# Changing a nanobody against a bacterial acetyltransferase

The target is ribosomal protein S18-alanine N-acetyltransferase from an Acidimicrobiia bacterium. The site consists mostly of strands, with neighbouring loops and helices, and the binder is a 114-residue nanobody.

Target sequence: MAAPAVTVEIRPLTADDLDAVLAVEETSFVEPWSAGLFTAELAQPSRAYVAAIEDGRLCGYGGLMIVGEEATIVTLAVAPGRRQRGIASRLMVALIDQARARAVRHLTLEVRESNEAARLLYEKFGFEEAGVRKGYYRTEDAVVMWAVDIDSVDYERTVQAIRQEAT

Starting nanobody: QVQLVESGGGLVQAEGSLRLSCLVSGDVPSTYTMGWYRQAPGKQREFVARIGIGGTLNYADSVRGRFTISKDNSKKTLYLQMGSLQPEDTAVYYCRLLSDGIYWGQGTQVTVSS

Here is the predicted structure of the unmutated complex.
Amino acid sequence: MAAPAVTVEIRPLTADDLDAVLAVEETSFVEPWSAGLFTAELAQPSRAYVAAIEDGRLCGYGGLMIVGEEATIVTLAVAPGRRQRGIASRLMVALIDQARARAVRHLTLEVRESNEAARLLYEKFGFEEAGVRKGYYRTEDAVVMWAVDIDSVDYERTVQAIRQEAT
Amino acid sequence: QVQLVESGGGLVQAEGSLRLSCLVSGDVPSTYTMGWYRQAPGKQREFVARIGIGGTLNYADSVRGRFTISKDNSKKTLYLQMGSLQPEDTAVYYCRLLSDGIYWGQGTQVTVSS
Repeated sequence: MAAPAVTVEIRPLTADDLDAVLAVEETSFVEPWSAGLFTAELAQPSRAYVAAIEDGRLCGYGGLMIVGEEATIVTLAVAPGRRQRGIASRLMVALIDQARARAVRHLTLEVRESNEAARLLYEKFGFEEAGVRKGYYRTEDAVVMWAVDIDSVDYERTVQAIRQEAT
Repeated sequence: QVQLVESGGGLVQAEGSLRLSCLVSGDVPSTYTMGWYRQAPGKQREFVARIGIGGTLNYADSVRGRFTISKDNSKKTLYLQMGSLQPEDTAVYYCRLLSDGIYWGQGTQVTVSS
């Protein structure tokens, strides 16, 4: 069955989601974030976090840190076994919508050089590789990527095409 | 503190050519990408062309086949060769550098008369 066969809800992430977020963190990252870190993040007005819910269960999340007209995607995760079903794309659309609603014009992120799947996802959303931060991760370099002028008509067309693909 | 200075703009007849230059100076990052954007009066700034990591070239559909982006690393200069210019190409053209931040030049005016 072609994705999306099952309805995925995207909504704001709240403190009630923390146990589920931490479970995904432990299976998704070598250095998972702590409950304390997530709690601090959710308290910051400069942050915007979203959750992906499938069949009443959290299956992914993502977060932004917004500074002026720029924002950083600080995390993006999908639960194992739920990947390659368009959930990451839905989370990206929601983060971009949040950024645009807050007058963000440029998005940036860091991604492991070896993470080809994530880099391809970001390229689909108009991110371009801008540089490398050597040793940013303990075991490898980070690629810095930017999506410039996310408030443009051309960028809106890109996101709209992806949004229609996900429905 | 990266500095970007565009030059080469001016008035040109339709079907004519211009070459824009962007000199990169100051505290230049070890890795970066560059591109050209433009903004016509009353419109949003739009992408024109870029050179990505590894030298990959990308063009807006409206300029593909007419414009050529290139760079000379020894002169720290980005170029935009613009051919078959039309009045719709009239805009301020900006050089942009991406690295740990986004850096813009001051812009150079290109005006294409019919």

Every structure and binding effect described here is computed, not measured. Numbering runs sequentially along each chain, without an antibody scheme. Each mutant is compared with the parent sequence, meaning the best design so far.

## p.Ile53Leu

Q: What does p.Ile53Leu do in the binder's CDR2 loop?

A: Predicted affinity is higher, and the change is kept. Isoleucine rests against target Glu129 and Ala130; leucine also reaches Gly131. Branching farther from the backbone may suit this stretch of strand.

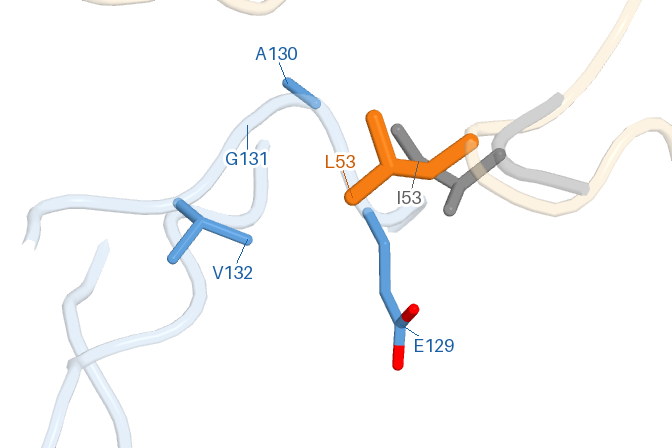
The p.Ile53Leu change, with the old side chain gray, the new one orange, and target Glu129, Ala130, Gly131 and Val132 blue. These views use one predicted model apiece and draw its polar contacts as dashes; only those that persist from model to model count as bonds in the text.

## p.Asp100Glu

Q: How does p.Asp100Glu in CDR3 fare?

A: It is predicted to strengthen binding and joins the parent sequence. Aspartate only grazes target Trp146, whereas glutamate lies against target Arg133 and forms a salt bridge, probably thanks to its extra reach. Binder Trp104 also gains contact with target Val148.

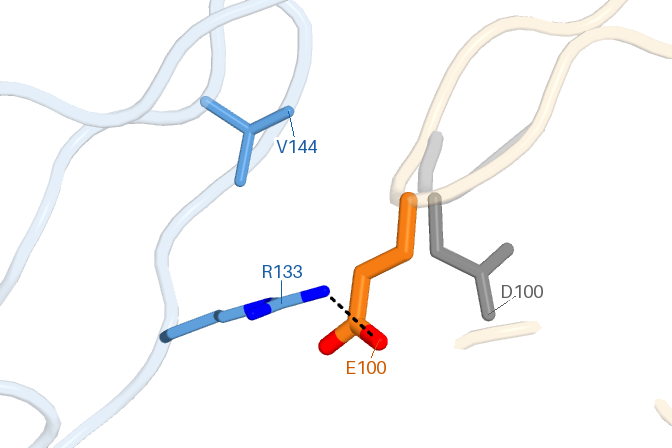
The p.Asp100Glu change beside target Arg133 and Val144.

## p.Tyr32Val

Q: What follows from p.Tyr32Val in CDR1?

A: Predicted binding is much weaker, so tyrosine stays. The mutant cannot be placed reliably on the target. Tyrosine's faint contact with target Ala130 hardly explains this; its ring might instead support the loop.

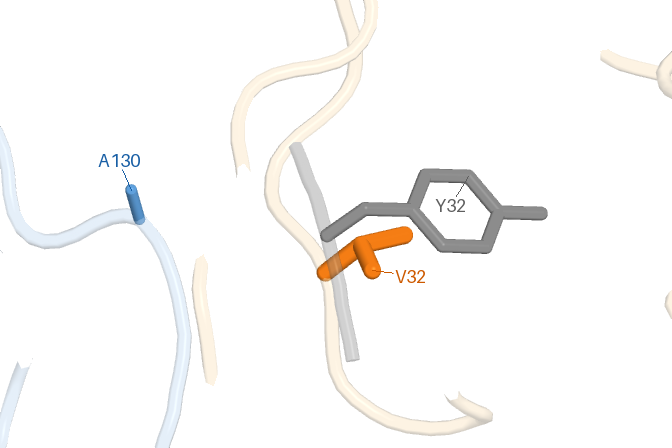
The p.Tyr32Val change beside target Ala130.

## p.Arg50Leu

Q: What happens with p.Arg50Leu in CDR2?

A: Predicted affinity is lower, and arginine is retained. It lies against target Glu128 in a salt bridge, while leucine scarcely reaches that residue. Losing the charge pair is the likely cost.

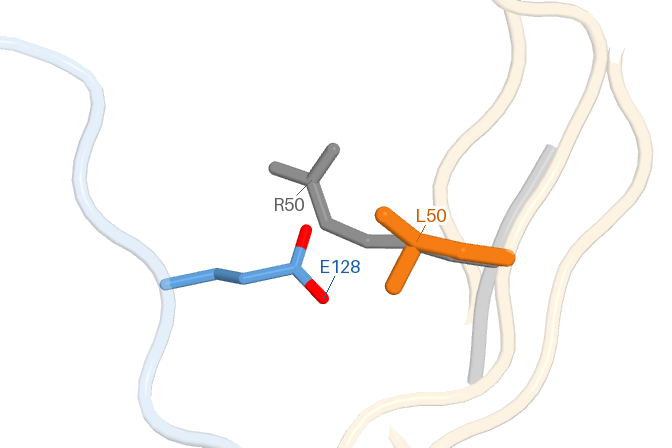
The p.Arg50Leu change beside target Glu128.

## p.Arg96Ala, p.Leu98Ile and p.Ile102Ser

Q: How do p.Arg96Ala, p.Leu98Ile and p.Ile102Ser act together in CDR3?

A: They are predicted to weaken binding greatly and are dropped. In the parent sequence, Arg96 pairs with target Glu128, Leu98 sits against target Glu128, Ala130, Trp146 and Val148, and Ile102 meets target His106, Trp146 and Val148. The mutant has no dependable pose. Lost charge and nonpolar packing may both matter, but their effects cannot be separated.

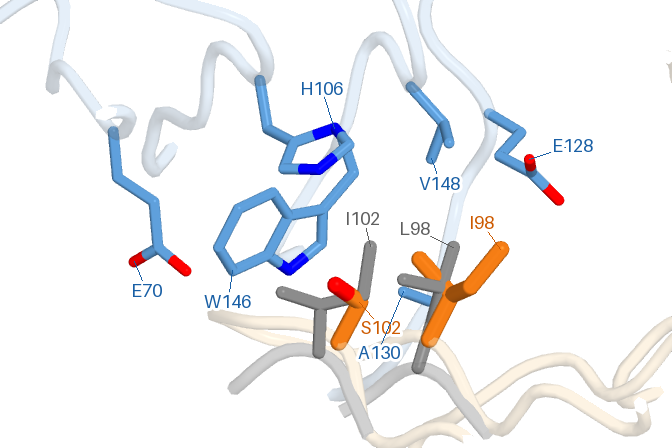
The p.Leu98Ile and p.Ile102Ser changes, overlaid on the earlier pose, near target His106, Glu128, Trp146 and Val148.

## p.Tyr32Trp, p.Arg50Tyr and p.Leu98Phe

Q: What about p.Tyr32Trp, p.Arg50Tyr and p.Leu98Phe, one in each CDR?

A: Predicted affinity is far lower, and none is kept. The mutant's placement is uncertain. It removes a positive partner of target Glu128 and adds bulk near target Ala130 and Trp146, either of which could contribute.

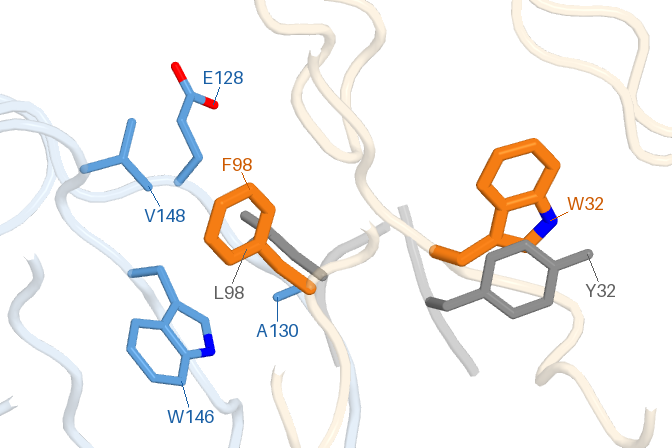
The p.Leu98Phe and p.Tyr32Trp changes with target Glu128, Ala130, Trp146 and Val148.

## p.Ser30Asp, p.Thr33Ser and p.Gly54Tyr

Q: What do p.Ser30Asp and p.Thr33Ser in CDR1 do alongside p.Gly54Tyr in CDR2?

A: Predicted binding is stronger, and all three carry forward. Binder Ser33 keeps threonine's contact with target Ala130, adding a hydrogen bond between their backbones and another to target Glu128. Binder Tyr54 leans on target Glu129, where glycine has no lasting contact. Position 30 has no stable partner before or after. A closer fit along the strand seems plausible, though no single change can take the credit.

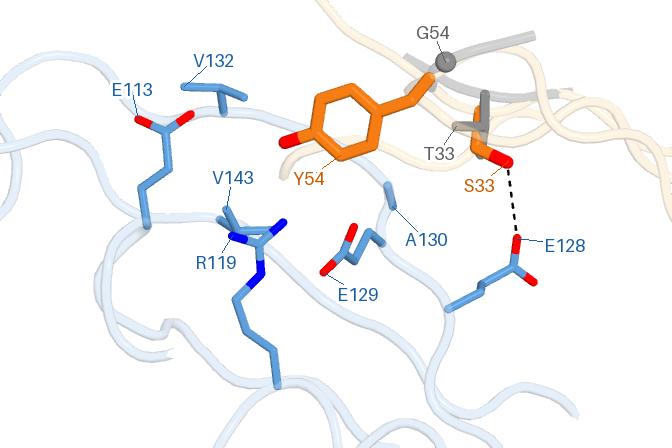
The p.Thr33Ser and p.Gly54Tyr changes with target Glu128, Glu129 and Ala130.

## p.Leu53Ile, p.Gly101Arg and p.Ile102Pro

Q: How does the binder respond to p.Leu53Ile, p.Gly101Arg and p.Ile102Pro?

A: Predicted binding is far weaker, so the parent sequence stands. No trustworthy pose emerges. Proline could distort CDR3, arginine could crowd target Trp146 where glycine just brushes it, and isoleucine could alter CDR2's fit against target Glu129 to Gly131.

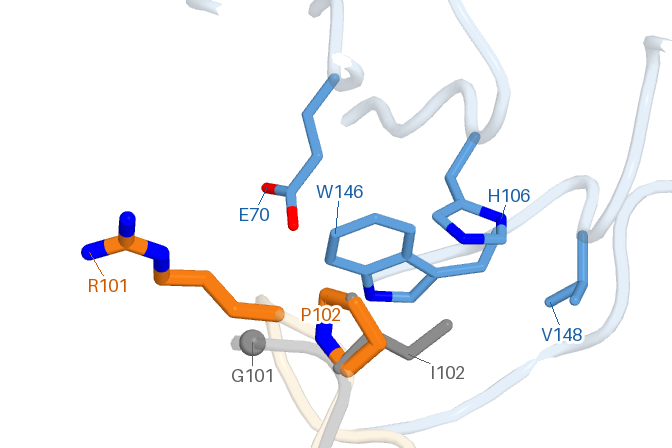
The p.Gly101Arg and p.Ile102Pro changes, overlaid on the earlier pose, near target His106, Trp146 and Val148.

## p.Leu57Ile

Q: What is the effect of p.Leu57Ile in CDR2?

A: Predicted affinity is about the same, and leucine stays. Neither side chain touches the target consistently, which may explain the tolerance. Binder Arg50 loses its packing against target Glu128 without an evident cost.

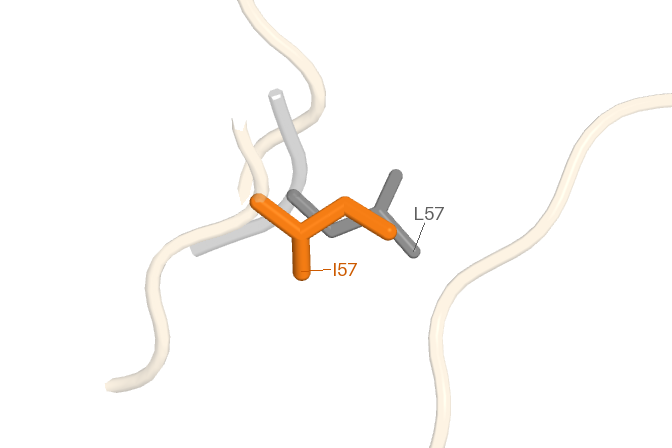
The p.Leu57Ile change, with no target residue near enough to draw.

## p.Leu53Ile, p.Leu57Ile and p.Ile102Pro

Q: What if p.Leu53Ile, p.Leu57Ile and p.Ile102Pro are combined?

A: The set is predicted to weaken binding sharply and is discarded. The mutant lacks a reliable pose. Since p.Leu57Ile alone is neutral, suspicion falls on binder position 53, against target Glu129 to Gly131, and position 102, against target His106, Trp146 and Val148.

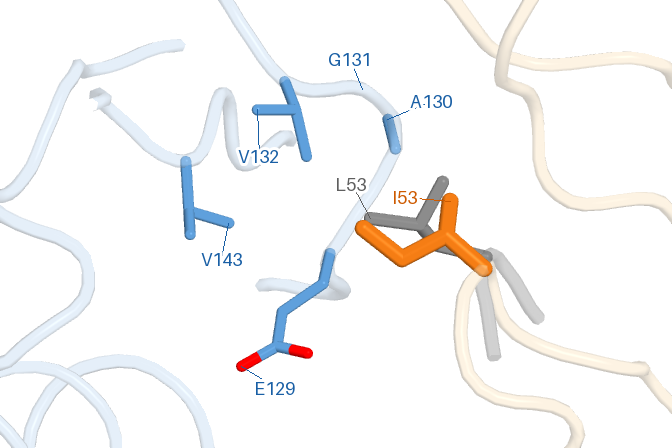
The p.Leu53Ile change with target Glu129, Ala130 and Gly131.

## p.Arg50His, p.Tyr54Arg and p.Glu100Ile

Q: What comes of redistributing charge through p.Arg50His, p.Tyr54Arg and p.Glu100Ile?

A: Predicted affinity is much lower, and the mutant is set aside. Binder His50 loses the salt bridge to target Glu128, and Ile100 touches target Arg133 without pairing with its charge. Binder Arg54 gains a bridge to target Glu129 but sits near the similarly positive target Arg119. Framework Gln44 also loses contact with target Ser152. Together, these costs seem to outweigh the new bridge.

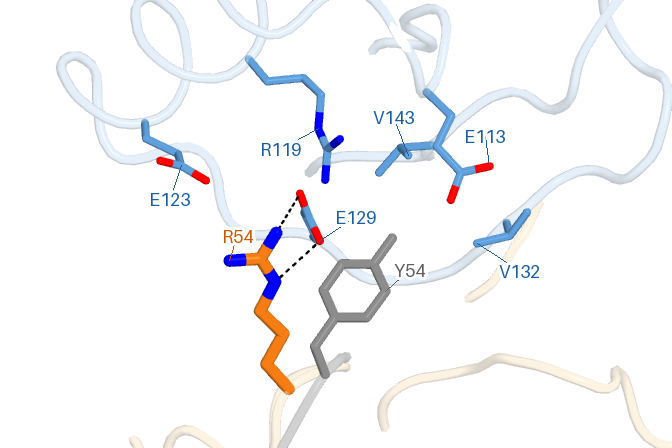
The p.Tyr54Arg change with target Arg119 and Glu129.

## p.Leu53Ile

Q: What does p.Leu53Ile, restoring the starting residue, do alone?

A: Predicted binding is much weaker, so leucine remains. Here both side chains touch target Glu129, Ala130 and Gly131, so the contacts do not explain the gap. The advantage may lie in leucine's shape more than in simply reaching Gly131.

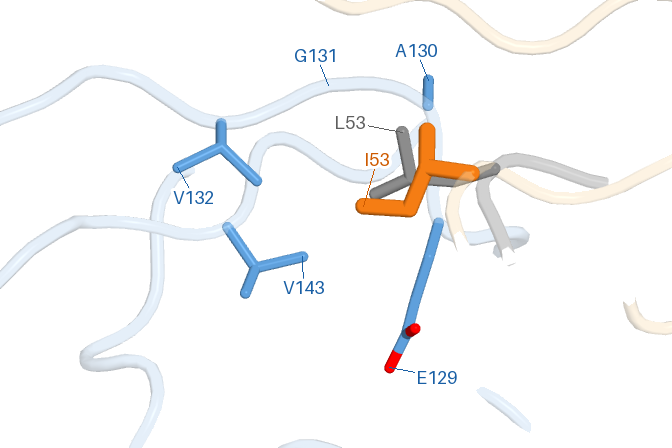
The p.Leu53Ile change beside target Glu129 to Val132 and Val143.

## p.Gly101Pro

Q: How does p.Gly101Pro in CDR3 turn out?

A: It is predicted to weaken binding greatly and is not adopted. Glycine only skims target Trp146, yet the mutant has no convincing placement. The loop may need a backbone shape that proline cannot take.

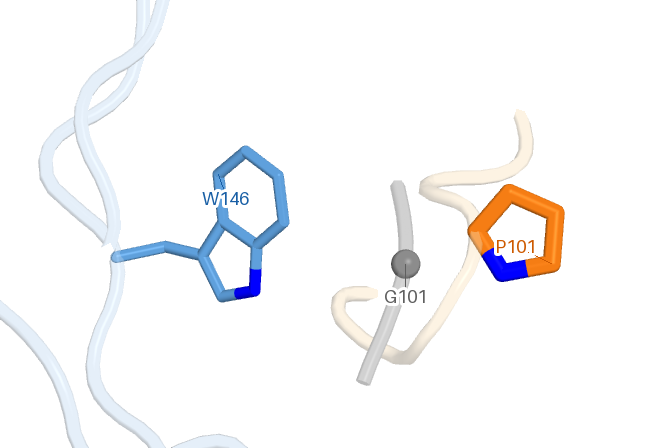
The p.Gly101Pro change beside target Trp146.

## p.Leu98Tyr

Q: What does p.Leu98Tyr do in CDR3?

A: Predicted affinity is far lower, and leucine is kept. It nestles among target Glu128, Ala130, Trp146 and Val148. Tyrosine may be too large for that space, though the mutant's pose is too uncertain to tell.

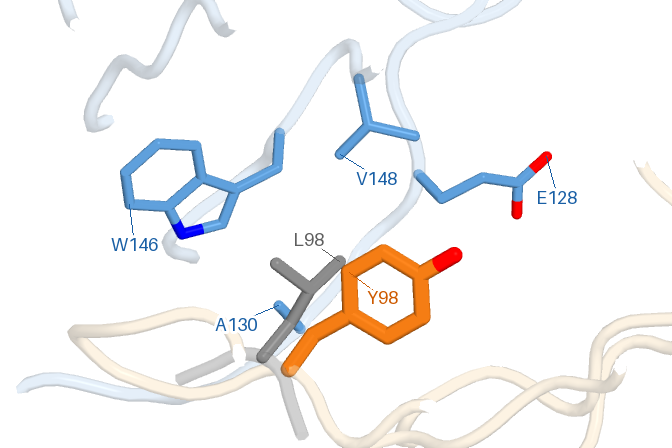
The p.Leu98Tyr change with target Glu128, Ala130, Trp146 and Val148.

## p.Ile102Tyr

Q: What is the result of p.Ile102Tyr in CDR3?

A: Predicted binding is far weaker, leaving isoleucine in place. Tyrosine still meets target His106 and Trp146, and adds packing and a hydrogen bond with Glu70. However, both this position and binder Trp104 lose target Val148, while binder Gln44 loses a hydrogen bond to the backbone of target Asp151. The ring may shift the wider interface.

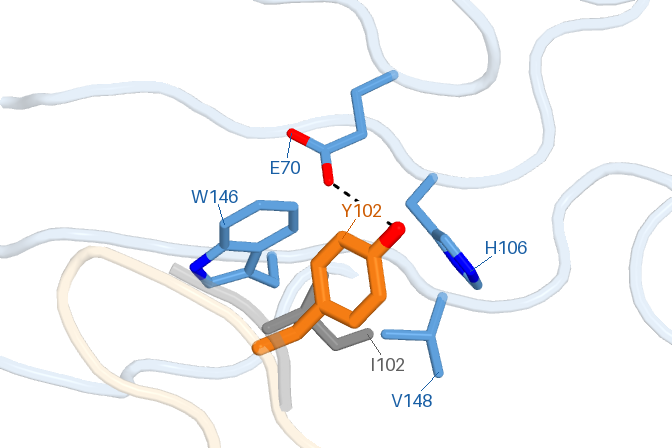
The p.Ile102Tyr change with target Glu70, His106, Trp146 and Val148.

## p.Tyr54Phe

Q: What happens when p.Tyr54Phe removes a hydroxyl from CDR2?

A: Predicted affinity is lower, so tyrosine stays. Both rings rest on target Glu129, leaving the difference unexplained by contacts. The hydroxyl may suit these polar surroundings.

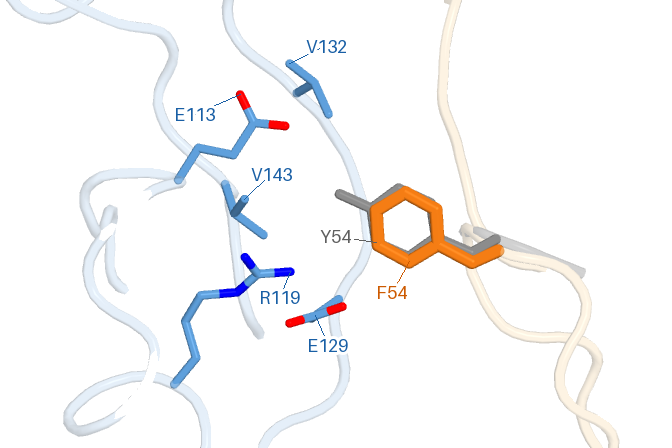
The p.Tyr54Phe change with target Glu113, Arg119 and Glu129.

## p.Ile102Asp

Q: How does p.Ile102Asp in CDR3 fare?

A: Predicted binding is much weaker, and the change is rejected. No reliable pose is found. A short, charged side chain is probably a poor substitute for isoleucine against target His106, Trp146 and Val148.

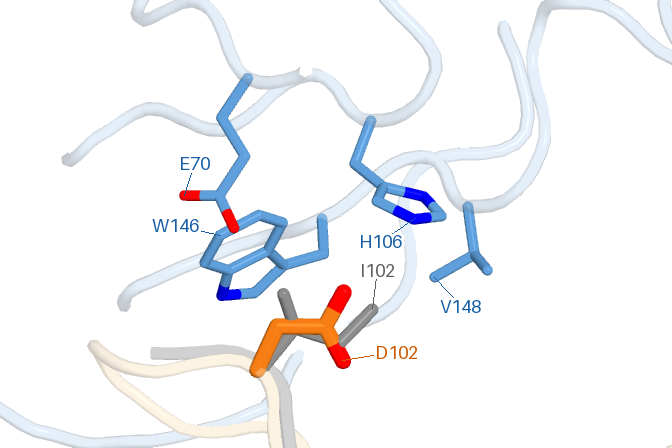
The p.Ile102Asp change, overlaid on the earlier pose, near target Glu70, His106, Trp146 and Val148.

## p.Ser33Gly, p.Leu98Tyr and p.Ser99Lys

Q: What do p.Ser33Gly, p.Leu98Tyr and p.Ser99Lys do together?

A: They are predicted to weaken binding substantially, and the parent sequence is unchanged. Its Ser33 hydrogen-bonds to target Glu128 and Ala130, and its Ser99 backbone to target Trp146; the mutant cannot be positioned with confidence. Because p.Leu98Tyr alone is already very costly, this says little about the other changes.

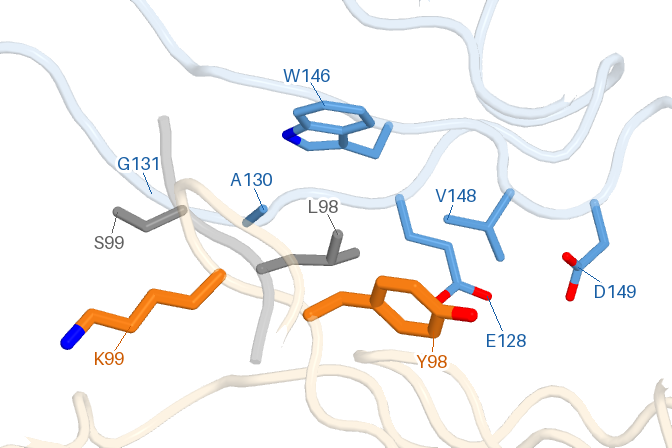
The p.Leu98Tyr and p.Ser99Lys changes with target Glu128, Ala130, Trp146 and Val148.

## The resulting design

The best design carries p.Ser30Asp, p.Thr33Ser, p.Ile53Leu, p.Gly54Tyr and p.Asp100Glu. Its predicted affinity is much higher than the starting nanobody's, and its interface is modelled with confidence.

Final sequence: QVQLVESGGGLVQAEGSLRLSCLVSGDVPDTYSMGWYRQAPGKQREFVARIGLYGTLNYADSVRGRFTISKDNSKKTLYLQMGSLQPEDTAVYYCRLLSEGIYWGQGTQVTVSS

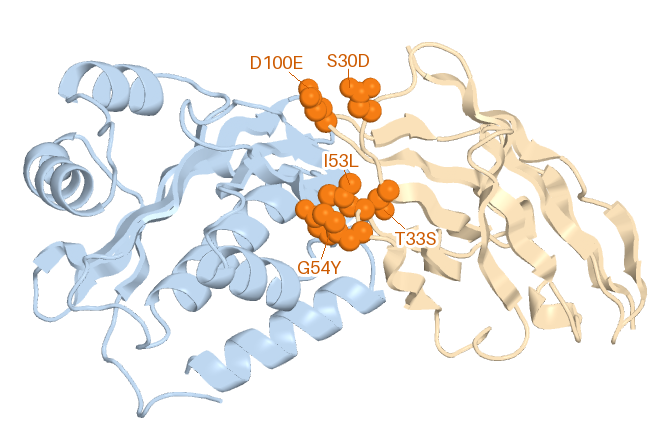
The whole final complex, with the target pale blue, the binder pale orange, and side chains that differ from the start as orange spheres.

## What this target wants from a binder

Along the target strand from Glu128 to Arg133, the predictions favor complementary charges and a close fit. Binder Arg50 and Arg96 pair with target Glu128, and binder Glu100 with target Arg133. Leucine is preferred over isoleucine at binder position 53, and tyrosine over phenylalanine at 54. Small, polar Thr31 and Ser33 on the binder supply hydrogen bonds, though neither is tested alone.

Around target Trp146 and Val148, the predictions favor medium-sized aliphatic side chains, namely binder Leu98 and Ile102. Framework Tyr37 and Trp104 add packing, while framework Gln44 and Arg45 make polar contacts nearby.

The predictions argue against tyrosine at binder positions 98 and 102, aspartate at 102, proline at 101, valine at 32, and removing the charge at 50. Binder Tyr32 and Gly101 hardly touch the target, yet both appear worth preserving.